Engineer: The target is nucleoid-associated protein CFH44_00149 from Pseudomonadota.

Target sequence: MVGMGDMMGMMKKAKQMQKDMEKMQKDLEKVEMSSTIADMVTVTVSGKGDMKALKIEDSAMADKETLEDMILAAFNDAKDKANAHTEAEMKKITGGINIPGF

Starting minibinder: VDEELEEQLREIEEAIERLEKQRGGESDFFLLRLAIRIYAILVELVEDPERRRRLRRRLRRLWRAFEEREEERRRRRRRRRFTAEDFLRRRRRR

Analyst: All structures and binding changes here are computational predictions, not experimental observations.

Engineer: What does R37I do in the binder's second helix?

Analyst: Computed binding goes up. Arginine lies against target T94 and I99; isoleucine keeps the I99 contact, and binder R33 now reaches target M90. A compact, uncharged side chain probably suits this greasy patch better. This variant becomes the working design.

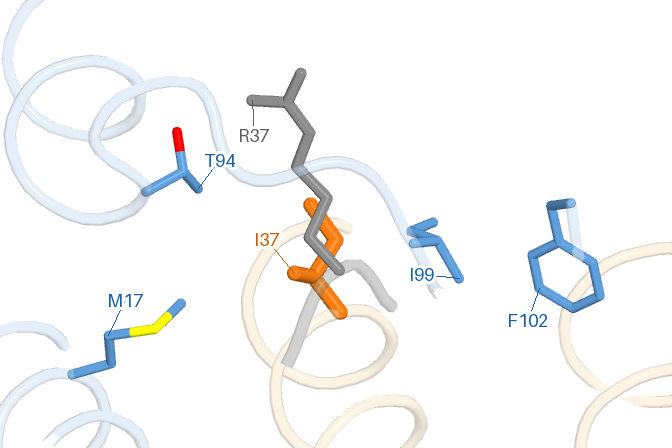
R37I near target M17, T94, I99 and F102, with the old side chain gray, the new one orange and target residues blue. Throughout, dashed lines are the polar contacts of just the one model drawn; the text counts only contacts that most of the models share.

Engineer: And E26N, in the same helix?

Analyst: Predicted affinity is essentially unchanged. Both side chains touch target N83, and the asparagine's amide adds a hydrogen bond to it. That bond may merely replace one with water. E26 stays.

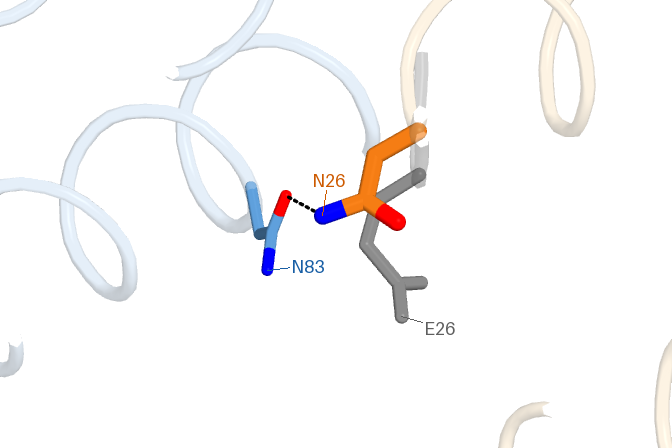
E26N beside target N83.

Engineer: How about L31K+A40L?

Analyst: Computed binding goes down sharply, so neither is kept. Binder L31 had rested against target M24 and Q25, and A40 against target I99 and P100. The variant cannot be placed reliably, leaving its contacts unknown. Charge beside methionine or crowding at position 40 could be responsible.

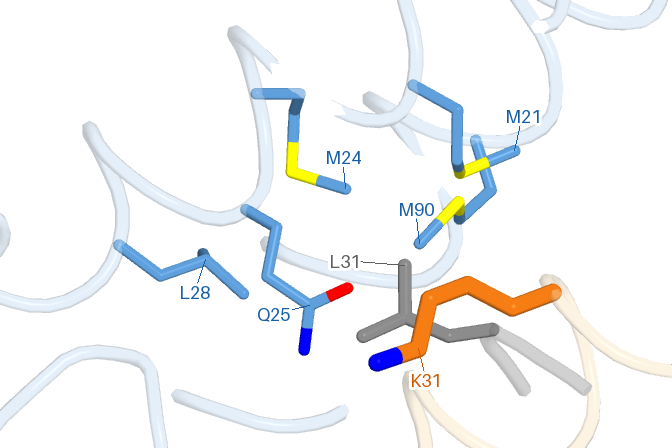
L31K with target M21, M24, Q25, L28 and M90.

Engineer: What happens with S27V+A35Y?

Analyst: The pair comes out level in the prediction and is set aside. Valine retains serine's contact with target K48 and adds L28, while tyrosine meets target M21, as alanine does. Binder V1 and E4 lose target M11, so gains and losses may cancel.

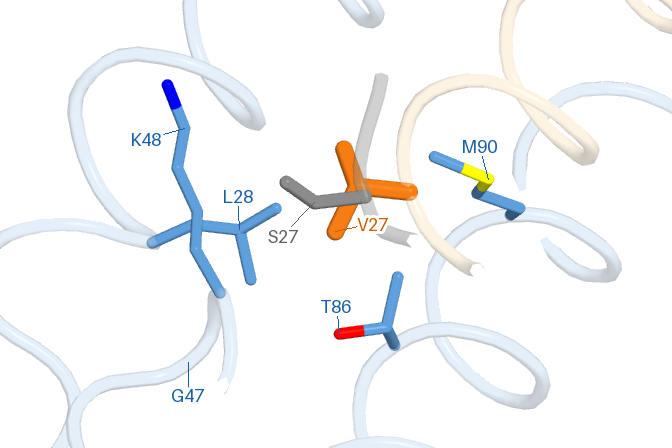
S27V among target L28, G47, K48, T86 and M90.

Engineer: What about L59R, in the third helix?

Analyst: It is expected to hurt a great deal. Leucine sits against target F102, whereas arginine finds no lasting partner, and the binder's first helix rearranges its contacts. Losing a nonpolar neighbor for that aromatic ring plausibly unsettles the fit. The working design keeps L59.

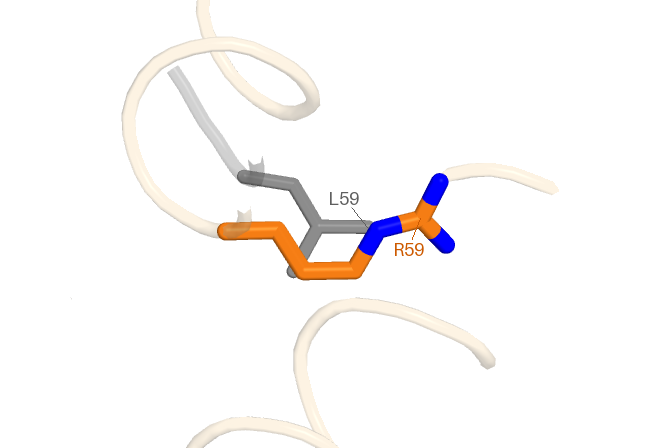
L59R, with the old binder laid onto the new pose and no target residue close enough to draw.

Engineer: Back in the second helix, L34M+I38M?

Analyst: Predicted affinity decreases steeply, and both are dropped. Position 34 adds target M90 and T94 to M21 and I93; position 38 adds target M21 to M17 and Q18. Binder I41, however, loses target M17. Long, flexible methionines may touch more while fitting worse, though their separate effects are unknown.

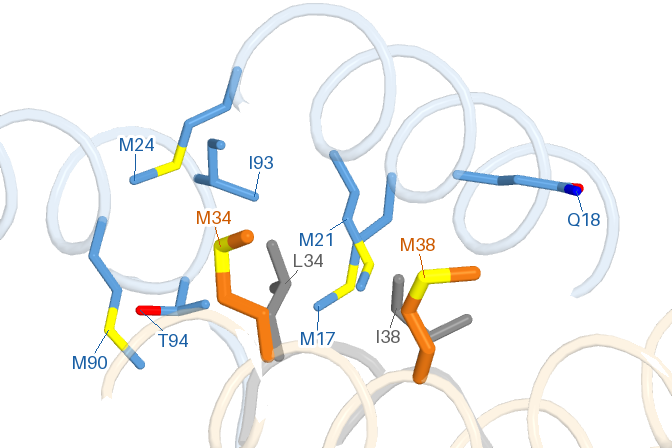
L34M+I38M with target M17, Q18, M21, M24, M90, I93 and T94.

Engineer: How does E4V+F82H fare?

Analyst: It comes out far behind in the prediction and is discarded. Binder E4, in the first helix, had touched target M11. Loop residue F82 had nestled against target D69, L72 and A73, with a backbone hydrogen bond to N76. No dependable binding geometry emerges for the variant. Polar histidine may fill that site poorly, but valine could contribute too.

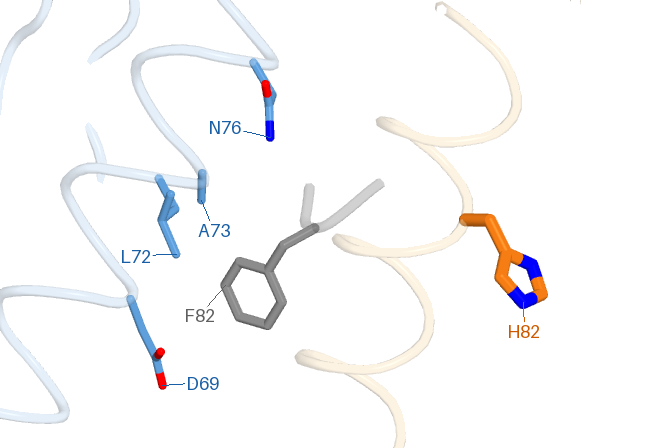
F82H near target D69, L72, A73 and N76, with the variant laid onto the earlier design's pose.

Engineer: And I38V alone?

Analyst: Computed binding goes down. Isoleucine spans target M17 and Q18, while valine, one carbon smaller, reaches only M17. Isoleucine's particular size and shape seem to fit this stretch of target helix, and it stays.

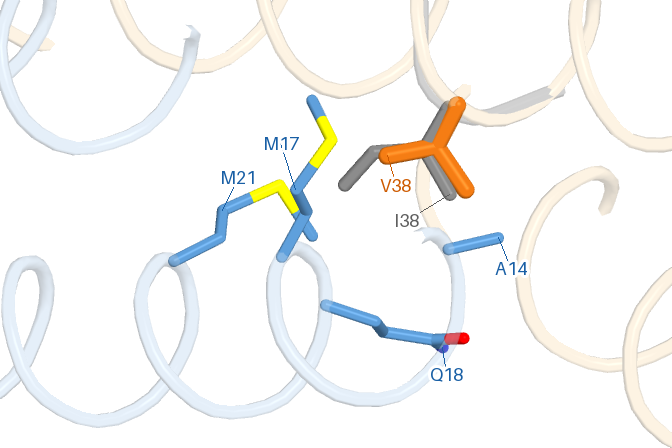
I38V facing target A14, M17, Q18 and M21.

Engineer: What comes of F30L+L31F?

Analyst: Predicted affinity increases. Leucine at 30 preserves the contacts with target T86, E87 and M90. Phenylalanine at 31 keeps target M24 and Q25 and extends to M21, L28 and M90. Aromatic rings sit well among methionines, a plausible explanation, although neither substitution is isolated. Both join the working design.

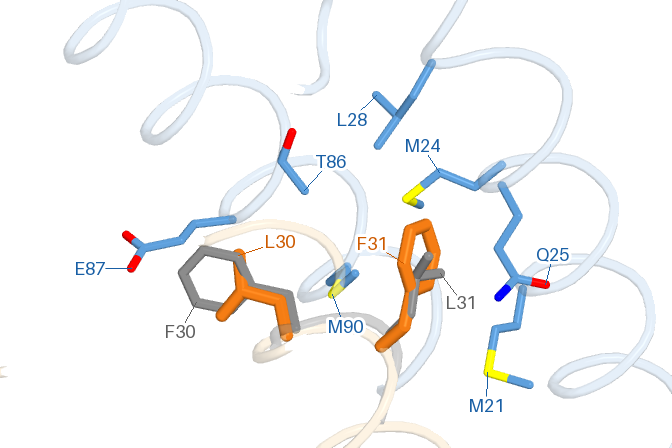
F30L+L31F with target M21, M24, Q25, L28, T86, E87 and M90.

Engineer: What if A35Y is now made by itself?

Analyst: In this setting it is expected to hurt. Tyrosine touches target M21 just as alanine does, and binder L34 gains target T94, so the contacts don't explain the decline. A35 remains.

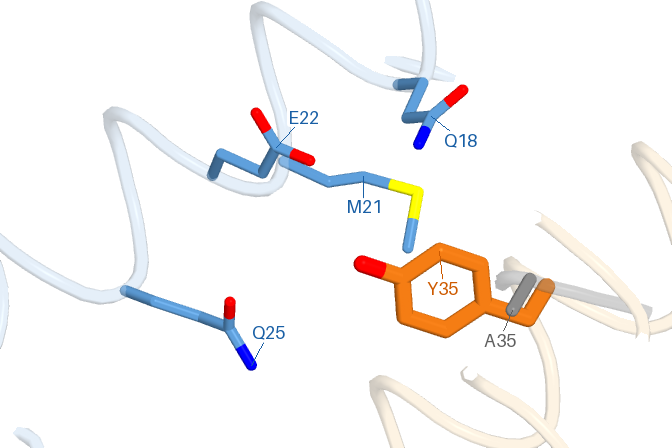
A35Y near target Q18, M21, E22 and Q25.

Engineer: What is the effect of L34F+L42I+R81K+F87Y?

Analyst: There is a large decrease in predicted affinity, so none carries forward. Phenylalanine at 34 adds target M17, M90 and T94. Isoleucine at 42 still meets target A14, and lysine at 81 preserves the salt bridge to target D80. In the fourth helix, tyrosine at 87 holds target I37 and M70 but loses T66 and D69. Bulk at 34 is a suspect, as with methionine, but the blame cannot be assigned.

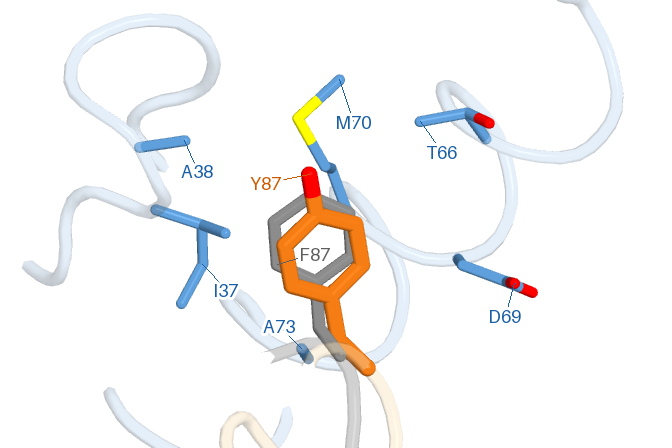
F87Y among target I37, A38, T66, D69, M70 and A73.

Engineer: And E26F+L34G+L45V+L88R?

Analyst: This variant comes out ahead in the prediction and becomes the working design. Phenylalanine at 26 keeps target N83 and adds E87. Glycine at 34 gives up target I93 and only grazes M21 and T94. Valine at 45 retains target M7, M10 and M11, and neither residue at 88 engages the target consistently. Binder I37, I38 and I41 gain target I97, A14 and M10, respectively. Less bulk may let the helix settle closer, though no single substitution can be credited.

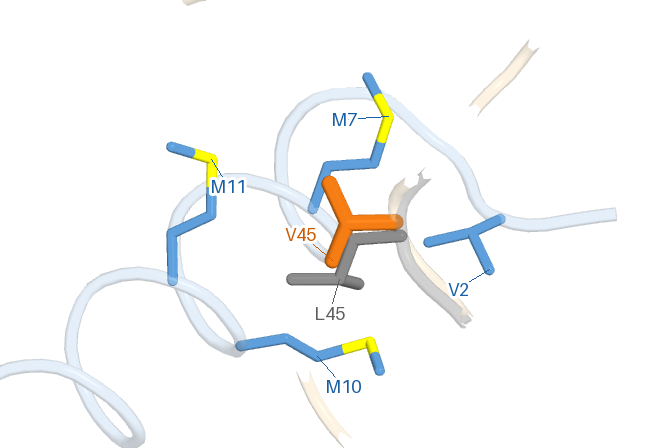
L45V beside target V2, M7, M10 and M11.

Engineer: What do L42W+W63V do together?

Analyst: Computed binding holds about steady, and the working design stands. Tryptophan at 42 adds target K15 to M11 and A14, while position 63 trades target I99 for F102. Binder E4 gains a salt bridge to target K15, but binder E4, L5 and Q8 lose target M11. This looks like an even exchange.

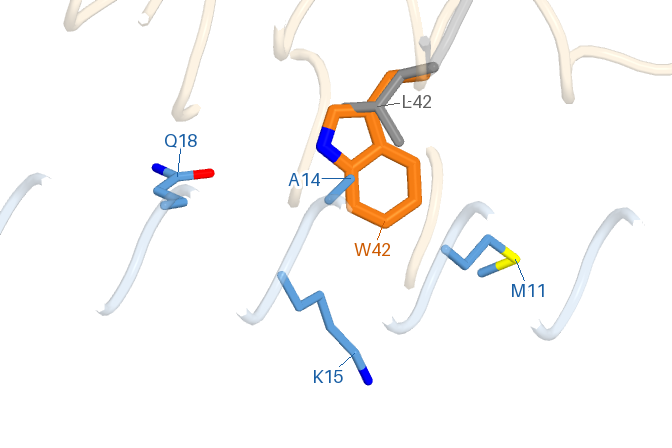
L42W with target M11, A14, K15 and Q18.

Engineer: How about A84L, in the fourth helix?

Analyst: It is expected neither to help nor to hurt. Alanine skims target I37, A73 and D77. Leucine makes firmer contact with that isoleucine, but binder F87 loses target T66, perhaps offsetting the gain. A84 stays.

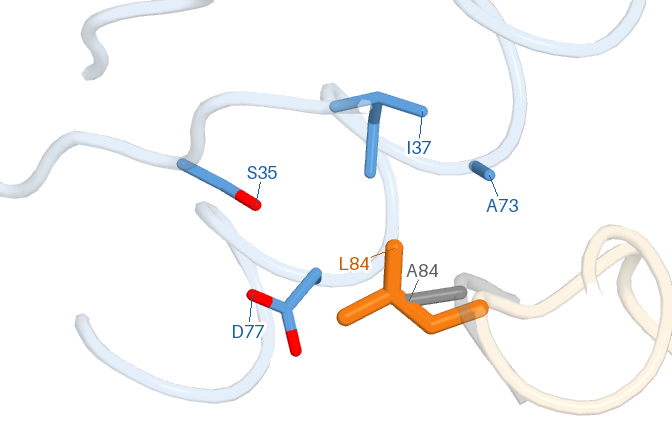
A84L near target S35, I37, A73 and D77.

Engineer: And E4Q+F31Y+E44A+F87Y?

Analyst: Predicted affinity hardly moves, so these are left out. Position 4 keeps target M11, and 44 remains at the fringe of target V2 and M10. Tyrosine at 31 keeps target M21 and Q25 but exchanges M24, L28 and M90 for E22, perhaps because its hydroxyl prefers polar surroundings. Binder D28 gains a hydrogen bond to target Q25, which may compensate. Tyrosine at 87 loses target T66, yet appears tolerable in this combination.

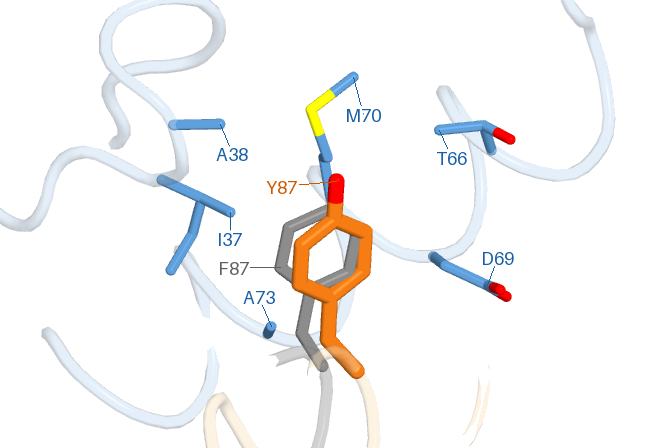
F87Y with target I37, A38, T66, D69, M70 and A73.

Engineer: What about S27V on its own?

Analyst: It ties with the working design in the prediction and is not adopted. Serine brushes target L28, K48 and T86; valine leans more firmly on the latter two. Binder R77 loses its salt bridge to target D80, possibly canceling any benefit.

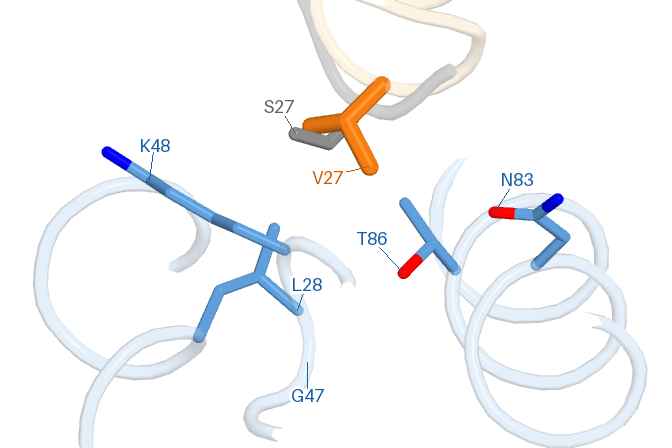
S27V near target L28, G47, K48, N83 and T86.

Engineer: Which design is best overall?

Analyst: The one carrying E26F+F30L+L31F+L34G+R37I+L45V+L88R, which comes out far ahead of the start in the prediction, with a confidently modelled interface.

Final sequence: VDEELEEQLREIEEAIERLEKQRGGFSDFLFLRGAIIIYAILVEVVEDPERRRRLRRRLRRLWRAFEEREEERRRRRRRRRFTAEDFRRRRRRR

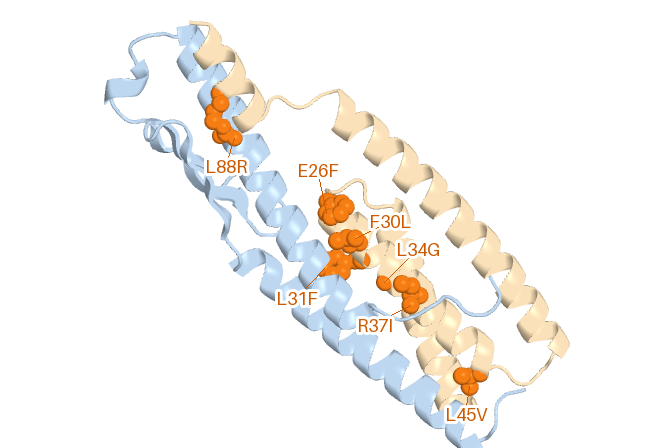
The final complex, target pale blue and binder pale orange, with side chains that differ from the start as orange spheres.

Engineer: So what does this target want from a binder?

Analyst: The predictions favor a nonpolar second helix fitted to the target's methionine-rich surface: binder F26 and L30 near target E87, an aromatic ring at 31, isoleucines at 37 and 38, and I41, L42 and V45 along target M7 to M17. They lean toward small residues at 34 and 35, though the evidence at 34 comes only from combinations.

Elsewhere, the favored design keeps hydrophobic L59 against target F102, aromatic F82 and F87 around target D69 to A73, and arginines 77, 81 and 90 paired with target D80 or D69.

The predictions argue against arginine at 37 or 59, valine at 38 and tyrosine at 35, and less certainly against lysine at 31, leucine at 40 and histidine at 82. Extra contacts alone often bring no computed gain; shape and fit seem to matter more.